Interviewer: What is the target, and where does the binder sit?

Designer: It is a bacterial PaaI family thioesterase. The binder, a nanobody, covers an acidic helix near the N-terminus and an adjoining patch of strands.

Interviewer: Here are the sequences, numbered sequentially rather than by an antibody scheme.

Target: MEELDSRYERIIRLRSDPSTFYALLGMRVEKLEEGRSCMALPVEKKHLNAGGVVHGGALASLADAAIAAALATLMDLQRESMITVEMKINYLAPVREGLVRAEGEVIQKGKSIAVGEACLYDAGGKMVAKATATFMIRQRA

Starting nanobody: QVQLVESGGGLVQAEGSLRLSCLVSGDVDFSAAIGWYRQAPGKQREFVARITSRGRAKYADSVRGRFTISKDNSKKTLYLQMGSLQPEDTAVYYCRLFYGQFYWGQGTQVTVSS

Folding the sequences together gives this model.
């Protein structure tokens, strides 16, 4: 099994590349450990919908990324990849500014299917969204 | 500015014990996972032990049963109690924390003589 420290370094490196979707939205990895993550999204004007609140798509993207990062800590990323199969998200409160943190956690992991969840919080610690997602784990070609 | 400062290294006879400390200072969430690594002369740095954010200890196979990792949240200090030391444990020991990025200490030398 790949050393966990090397796995974390790969997770961070792949999400720090300025040409990626992570950089496009400004998402960053804040914490990692086995089966858990915290990702942060500083709110900018580009994240807001017409009504001046963070777009649901931005929150959904952060949730998906947080769960994926948590799952990646349990995978051999040199031999395996993941694909989101399904995600459900409930939006619980608006966010207008500041920072959103998504805490991702793997609930169950098999060889091919994993289930995770994310809880999203504003800067004051209020839960603003909650997501559950199913991922497929595949061997790399 | 985040700083990690290791201490407690030294020279010890085989089968002896040492306790390493790592003092963490600066703007960092000390509940984040934190651990110990070591590097012997001419070898790659390797994992030794880690405490997860929920307080669970993880160990490399080579030290399991001989080393105990712990921390004191009020003092922001990580510890490594090393027992039954062998010459193969000779290395520079580093403290590491991930919070937004990796932070490493400067290391403390442990030398185990036969």

Designer: Every structure and binding change here is a computational prediction, not an observation. Each candidate carries replacements in the nanobody and is compared with the parent, the best design so far.

Interviewer: Thr52 in CDR2 grazes target Glu33. Would dropping p.Thr52Asn mean missing a better binder?

Designer: Yes, it is predicted to bind better, and becomes the parent. Asn52 rests against Glu33, perhaps because its amide reaches further. Binder Arg50 and Arg96 also gain salt bridges to target Asp5 and Glu9, respectively.

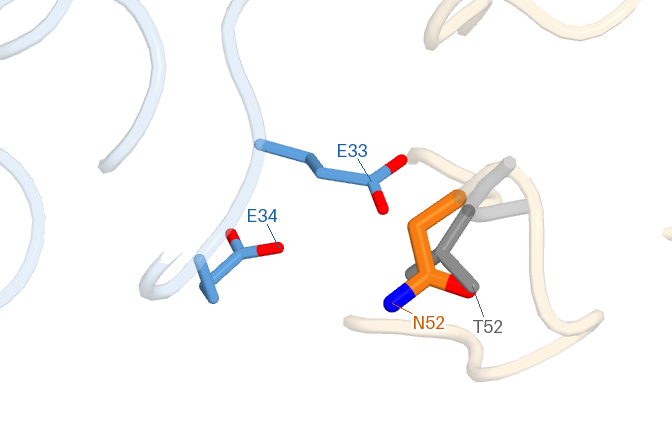
Replacement p.Thr52Asn beside target Glu33 and Glu34, with the old side chain gray, the new one orange and target residues blue. The close-ups each come from a single predicted structure, whose polar contacts are dashed; a bond that most other predictions lack is treated as absent in the text.

Interviewer: In CDR2, Ser53 hydrogen-bonds to target Glu33 and Lys58 touches Leu4. In CDR3, Arg96 pairs with target Asp5 and Glu9, while Phe102 contacts Glu9 and Ile12. Are p.Ser53Lys, p.Lys58Leu, p.Arg96Tyr and p.Phe102Tyr together bad news?

Designer: Yes, predicted binding falls steeply, with no reliable placement. Removing a positive charge from the acidic helix may hurt, but no replacement is isolated.

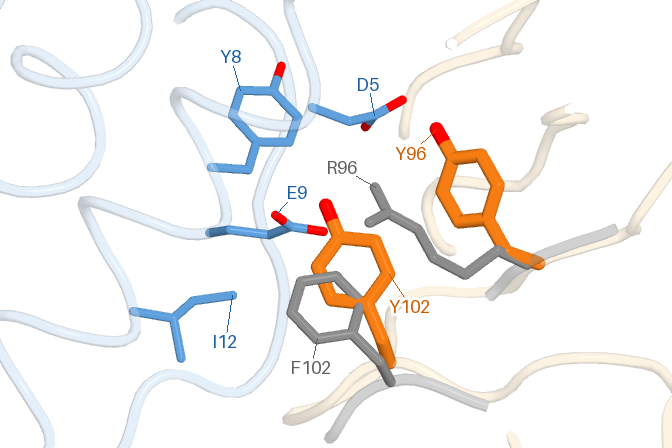
Replacements p.Phe102Tyr and p.Arg96Tyr, laid onto the parent's pose, near target Asp5, Tyr8, Glu9 and Ile12.

Interviewer: Gly100 in CDR3 makes a backbone hydrogen bond with target Glu30. Is p.Gly100Phe tolerated?

Designer: No, much predicted affinity is lost, and the docking becomes uncertain. This parent's loop may lack room for a ring.

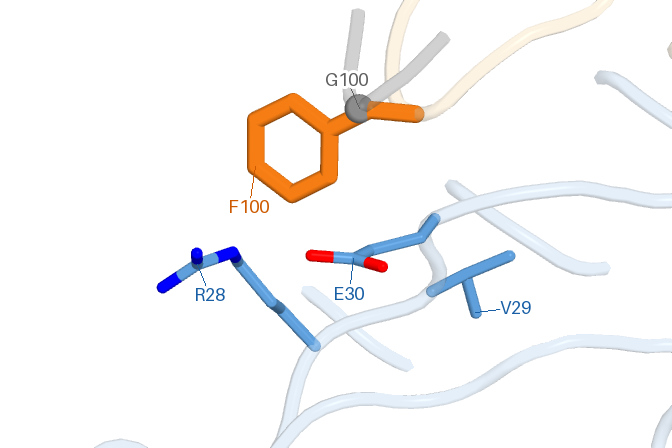
Replacement p.Gly100Phe near target Arg28, Val29 and Glu30.

Interviewer: Asp29 in CDR1 forms a salt bridge with target Lys31. Would I miss a better binder by skipping p.Asp29Gln?

Designer: No, modelled binding declines. Gln29 hydrogen-bonds to Lys31, which probably doesn't make up for the lost charge pair.

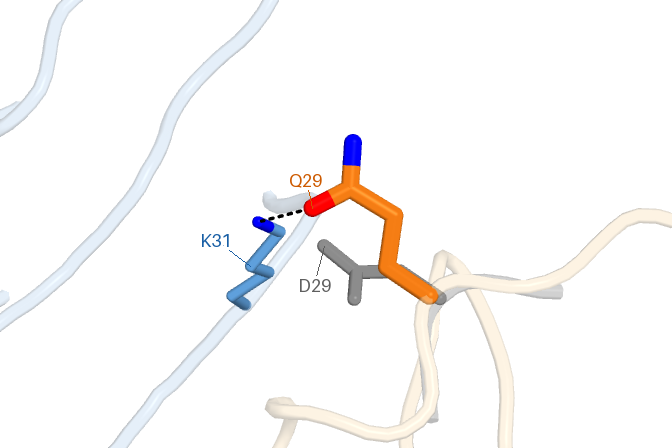
Replacement p.Asp29Gln beside target Lys31.

Interviewer: Ala32, also in CDR1, lies against target Lys31. Is p.Ala32Asn bad news?

Designer: Yes, it is expected to bind worse, and has no dependable pose. A larger polar group may fit poorly against the lysine's hydrocarbon stem.

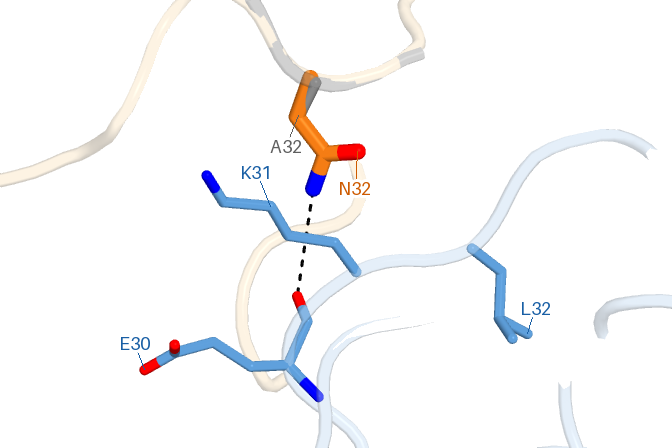
Replacement p.Ala32Asn near target Glu30, Lys31 and Leu32.

Interviewer: Back to Gly100 and its backbone bond to target Glu30. Does affinity survive p.Gly100His?

Designer: No, the prediction is far worse, without a trustworthy complex. Like phenylalanine, histidine may crowd the loop in this parent.

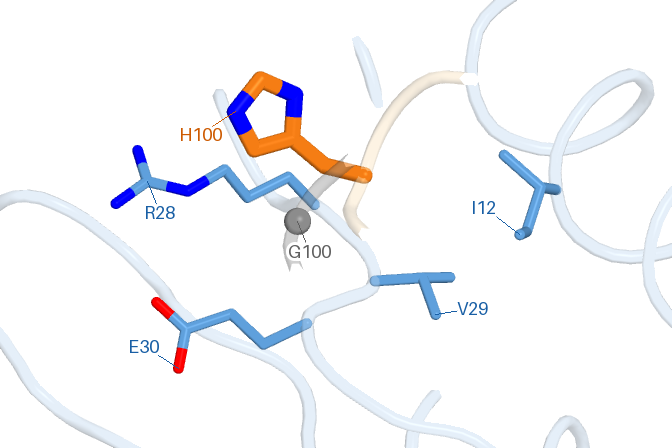
Replacement p.Gly100His near target Ile12, Arg28, Val29 and Glu30.

Interviewer: Ala32 touches target Lys31, and Arg54 in CDR2 pairs with Glu105 beside Arg36. In CDR3, Phe98 covers target Ile12 and Val29 through Lys31, while Tyr99 meets Glu30 and Lys31. Should I keep a candidate with p.Ala32Glu, p.Arg54Tyr, p.Phe98Met and p.Tyr99Gln?

Designer: No, computed binding drops sharply, and no convincing arrangement emerges. Two aromatic contacts and a salt bridge are disturbed together, so the cause is unclear.

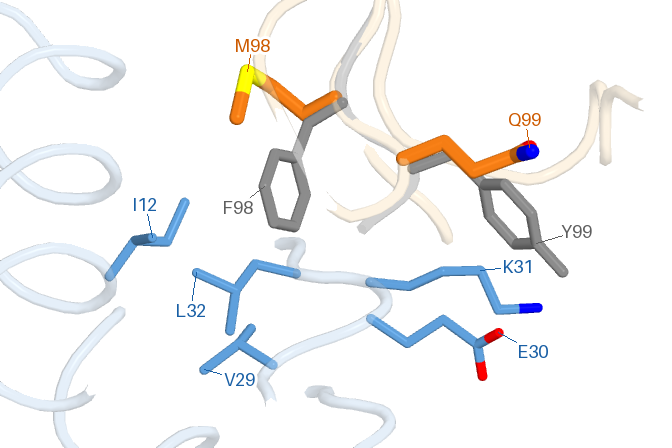
Replacements p.Phe98Met and p.Tyr99Gln, laid onto the parent's pose, near target Ile12 and Val29 through Leu32.

Interviewer: Ser31 in CDR1 skims target Lys31. Arg96 pairs with the acidic helix, Phe98 spans helix and strand, and Gly100 bonds to target Glu30. Is combining p.Ser31Pro, p.Arg96Lys, p.Phe98Leu and p.Gly100Phe bad news?

Designer: No, it's good news: predicted binding improves, and this becomes the parent. Pro31 still only skims Lys31, and Lys96 keeps the bridge to Asp5 but not Glu9. Leu98 settles against target Tyr8, Ile12 and Leu32. Phe100 retains the backbone bond and covers target Arg28, Val29, Glu30 and Ala40. Since that ring hurts on its own, I suspect the smaller Leu98 makes room for it, though no candidate isolates that pair.

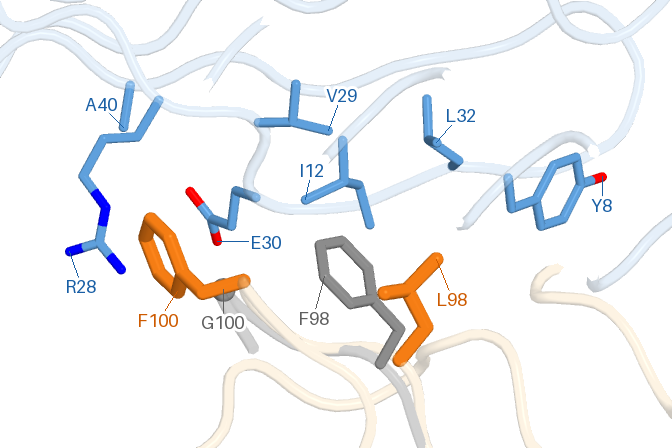
Replacements p.Phe98Leu and p.Gly100Phe among target Tyr8, Ile12, Arg28, Val29, Glu30, Leu32 and Ala40.

Interviewer: In CDR2, Ser53 hydrogen-bonds to target Glu33, and Tyr59 brushes Met1. Are p.Ser53Leu and p.Tyr59Val tolerated together?

Designer: Yes, predicted affinity is about the same, so the parent stays. Leu53 keeps the backbone bond to Glu33 and leans on it and target Lys31, while Val59 makes no lasting contact. The added packing may offset the loss of serine's side-chain bond and of binder Lys58's bridge to target Glu34.

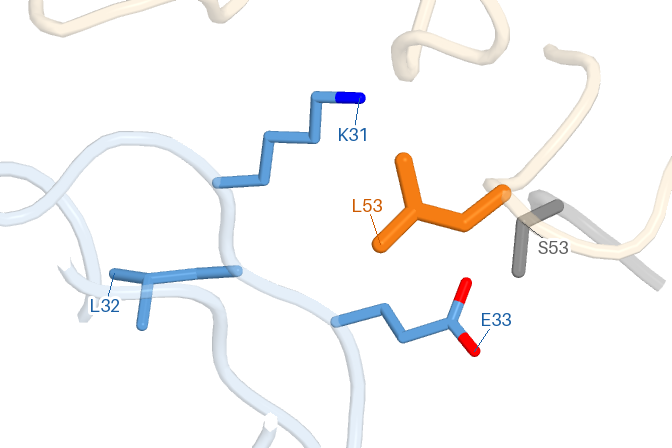
Replacement p.Ser53Leu beside target Lys31, Leu32 and Glu33.

Interviewer: Asp29 now has both a salt bridge and a backbone bond to target Lys31, but sits near the like-charged Glu30. Would dropping p.Asp29Leu cost me a better binder?

Designer: No, binding is predicted to weaken. Leu29 only grazes target Glu30, Lys31 and Arg101, apparently giving up both polar links for little packing.

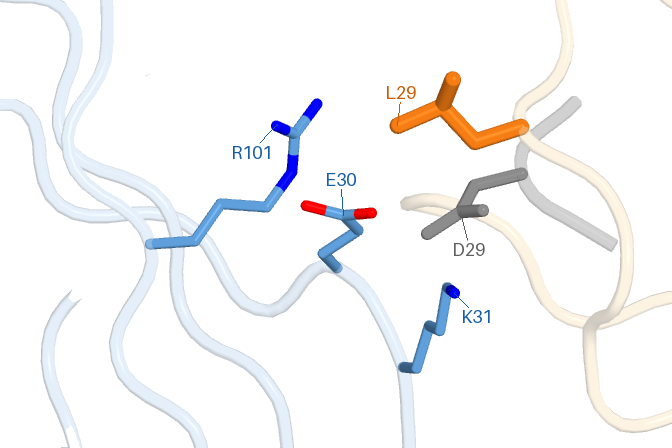
Replacement p.Asp29Leu near target Glu30, Lys31 and Arg101.

Interviewer: Take that same Asp29, plus Phe102, which rests on target Tyr8 and Glu9. Are p.Asp29Glu and p.Phe102Leu bad news?

Designer: Yes, modelled binding is far worse, and the placement is unreliable. The longer acid could approach target Glu30, or leucine could cover the helix poorly; I can't separate them.

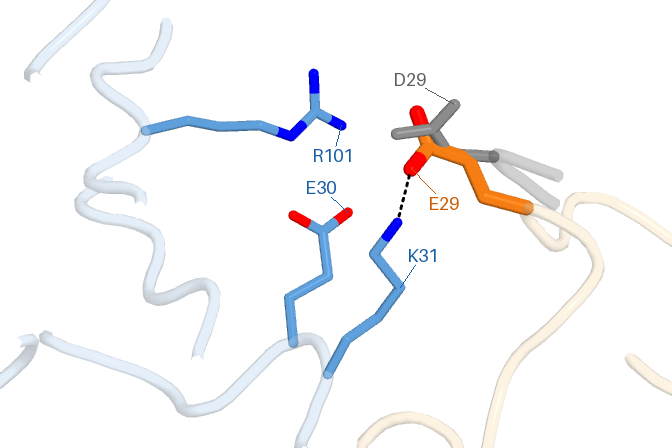
Replacement p.Asp29Glu near target Glu30, Lys31 and Arg101.

Interviewer: Ser53 bonds to target Glu33, and Phe100 lies across the strands. Are p.Ser53Asp and p.Phe100Gly tolerated?

Designer: No, predicted affinity plunges, with no settled pose. Plausibly, aspartate repels Glu33 and glycine leaves a gap, but either could dominate.

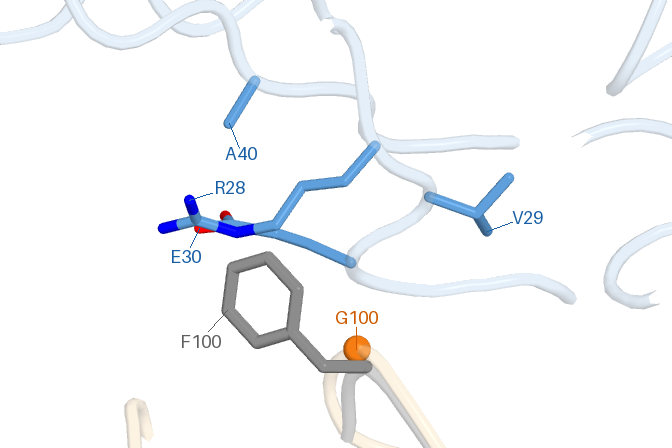
Replacement p.Phe100Gly near target Arg28, Val29, Glu30 and Ala40.

Interviewer: Phe100 covers the target's strands and Phe102 its helix. Is a candidate with p.Phe100Val and p.Phe102Val worth keeping?

Designer: No, it is expected to bind far worse. The nanobody shifts: Val100 leans only on target Arg28 and moves its backbone bond to Val29, while Val102 touches Glu9 and Arg13. Binder Asp29 and Ser53 lose their backbone bonds too. The valines seem too small to hold the original alignment.

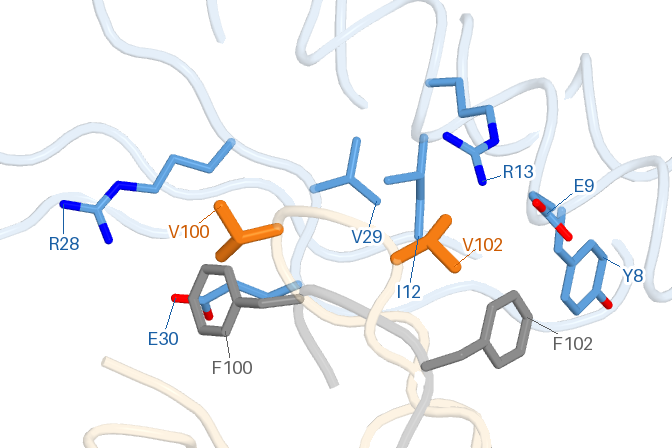
Replacements p.Phe100Val and p.Phe102Val near target Tyr8, Glu9, Ile12, Arg13 and Arg28 through Glu30.

Interviewer: Is p.Phe100Ile alone bad news, given the ring's contacts with target Arg28 through Glu30 and Ala40?

Designer: Yes, the predicted loss is large, and no credible docking remains. Hydrophobicity alone seems insufficient; a branched side chain probably can't reproduce the ring's flat reach.

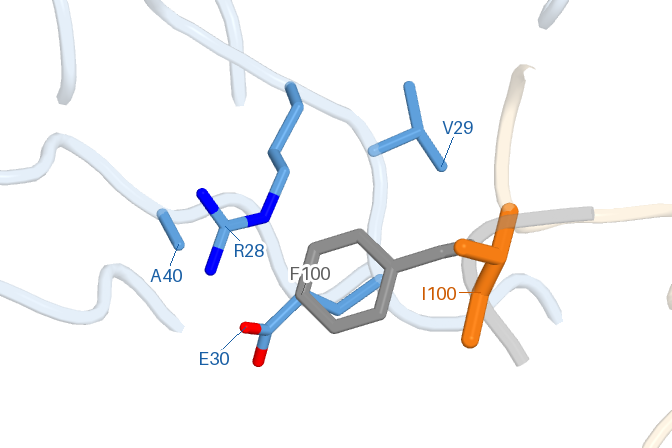
Replacement p.Phe100Ile near target Arg28, Val29, Glu30 and Ala40.

Interviewer: Asp29 holds target Lys31 beside Glu30, while Ala32 now has no steady contact. Are p.Asp29His and p.Ala32Val tolerated?

Designer: Yes, predicted affinity even improves greatly, making this the parent. His29 gives up the salt bridge but keeps the backbone bond to Lys31, and rests on target Arg101. Val32 brushes Lys31, and binder Ala33 gains contact with target Glu33. Removing the repulsion with Glu30 may help, but glutamine and leucine also remove the charge and fare worse. Histidine's fit, the valine or both could be responsible.

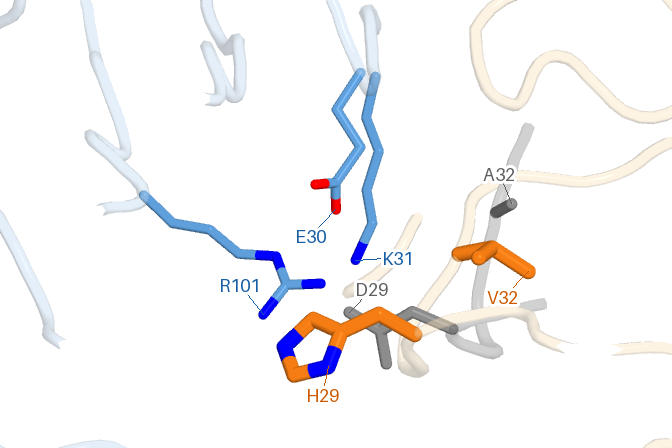
Replacements p.Asp29His and p.Ala32Val near target Glu30, Lys31 and Arg101.

Interviewer: Ser53 bonds to target Glu33 and Arg36, Lys58 pairs with Glu34, and Tyr99 and Phe100 cover the strands. Would dropping a candidate with p.Ser53Gly, p.Lys58Gln, p.Tyr99Pro and p.Phe100Asp mean missing a better binder?

Designer: No, computed binding is far weaker, and the pose is doubtful. Two rings and several polar links go at once, and an acid near target Glu30 probably adds to the damage.

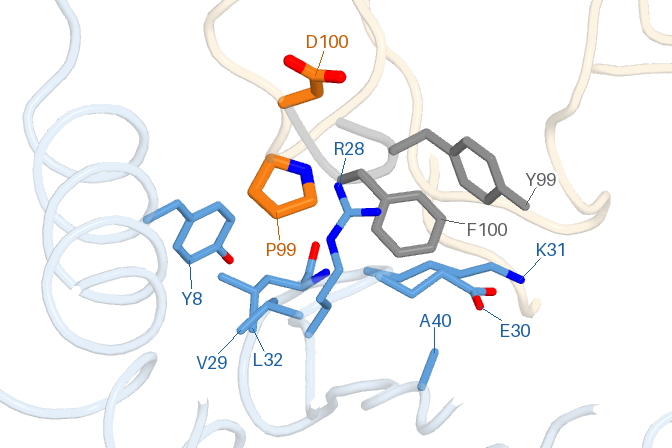
Replacements p.Phe100Asp and p.Tyr99Pro, laid onto the parent's pose, near target Tyr8, Arg28 through Leu32 and Ala40.

Interviewer: Which design is best overall?

Designer: The one carrying p.Asp29His, p.Ser31Pro, p.Ala32Val, p.Thr52Asn, p.Arg96Lys, p.Phe98Leu and p.Gly100Phe. It is predicted to bind far better than the start, with a confidently modelled interface.

Final nanobody: QVQLVESGGGLVQAEGSLRLSCLVSGDVHFPVAIGWYRQAPGKQREFVARINSRGRAKYADSVRGRFTISKDNSKKTLYLQMGSLQPEDTAVYYCKLLYFQFYWGQGTQVTVSS

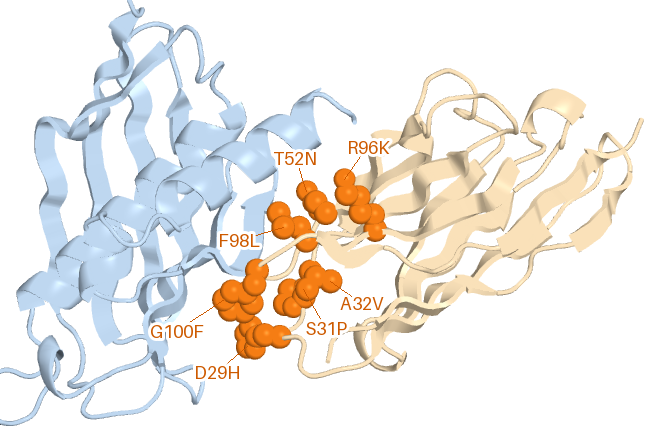
The final complex, with the target pale blue, the binder pale orange and side chains that differ from the start as orange spheres.

Interviewer: So what does this target want from a binder?

Designer: The predictions favor a closely fitted CDR3: Leu98 against target Tyr8, Ile12 and Leu32, and aromatic rings at binder positions 99, 100 and 102. Phe100 belongs with the replacements that accompany it, possibly Leu98 above all.

Around that core, they favor positive side chains facing acids: binder Arg50, Arg54, Lys58 and Lys96 pair with target Glu2, Glu105, Glu34 and Asp5, respectively. They also favor Asn52, His29 together with Val32, and backbone bonds to target Glu30, Lys31 and Glu33.

They argue against glutamine or leucine at binder position 29, asparagine at 32, a ring at 100 in the otherwise original loop, and shrinking Phe100 once it fits. New acids near target Glu30 or Glu33 also look risky, though that evidence comes only from combined replacements.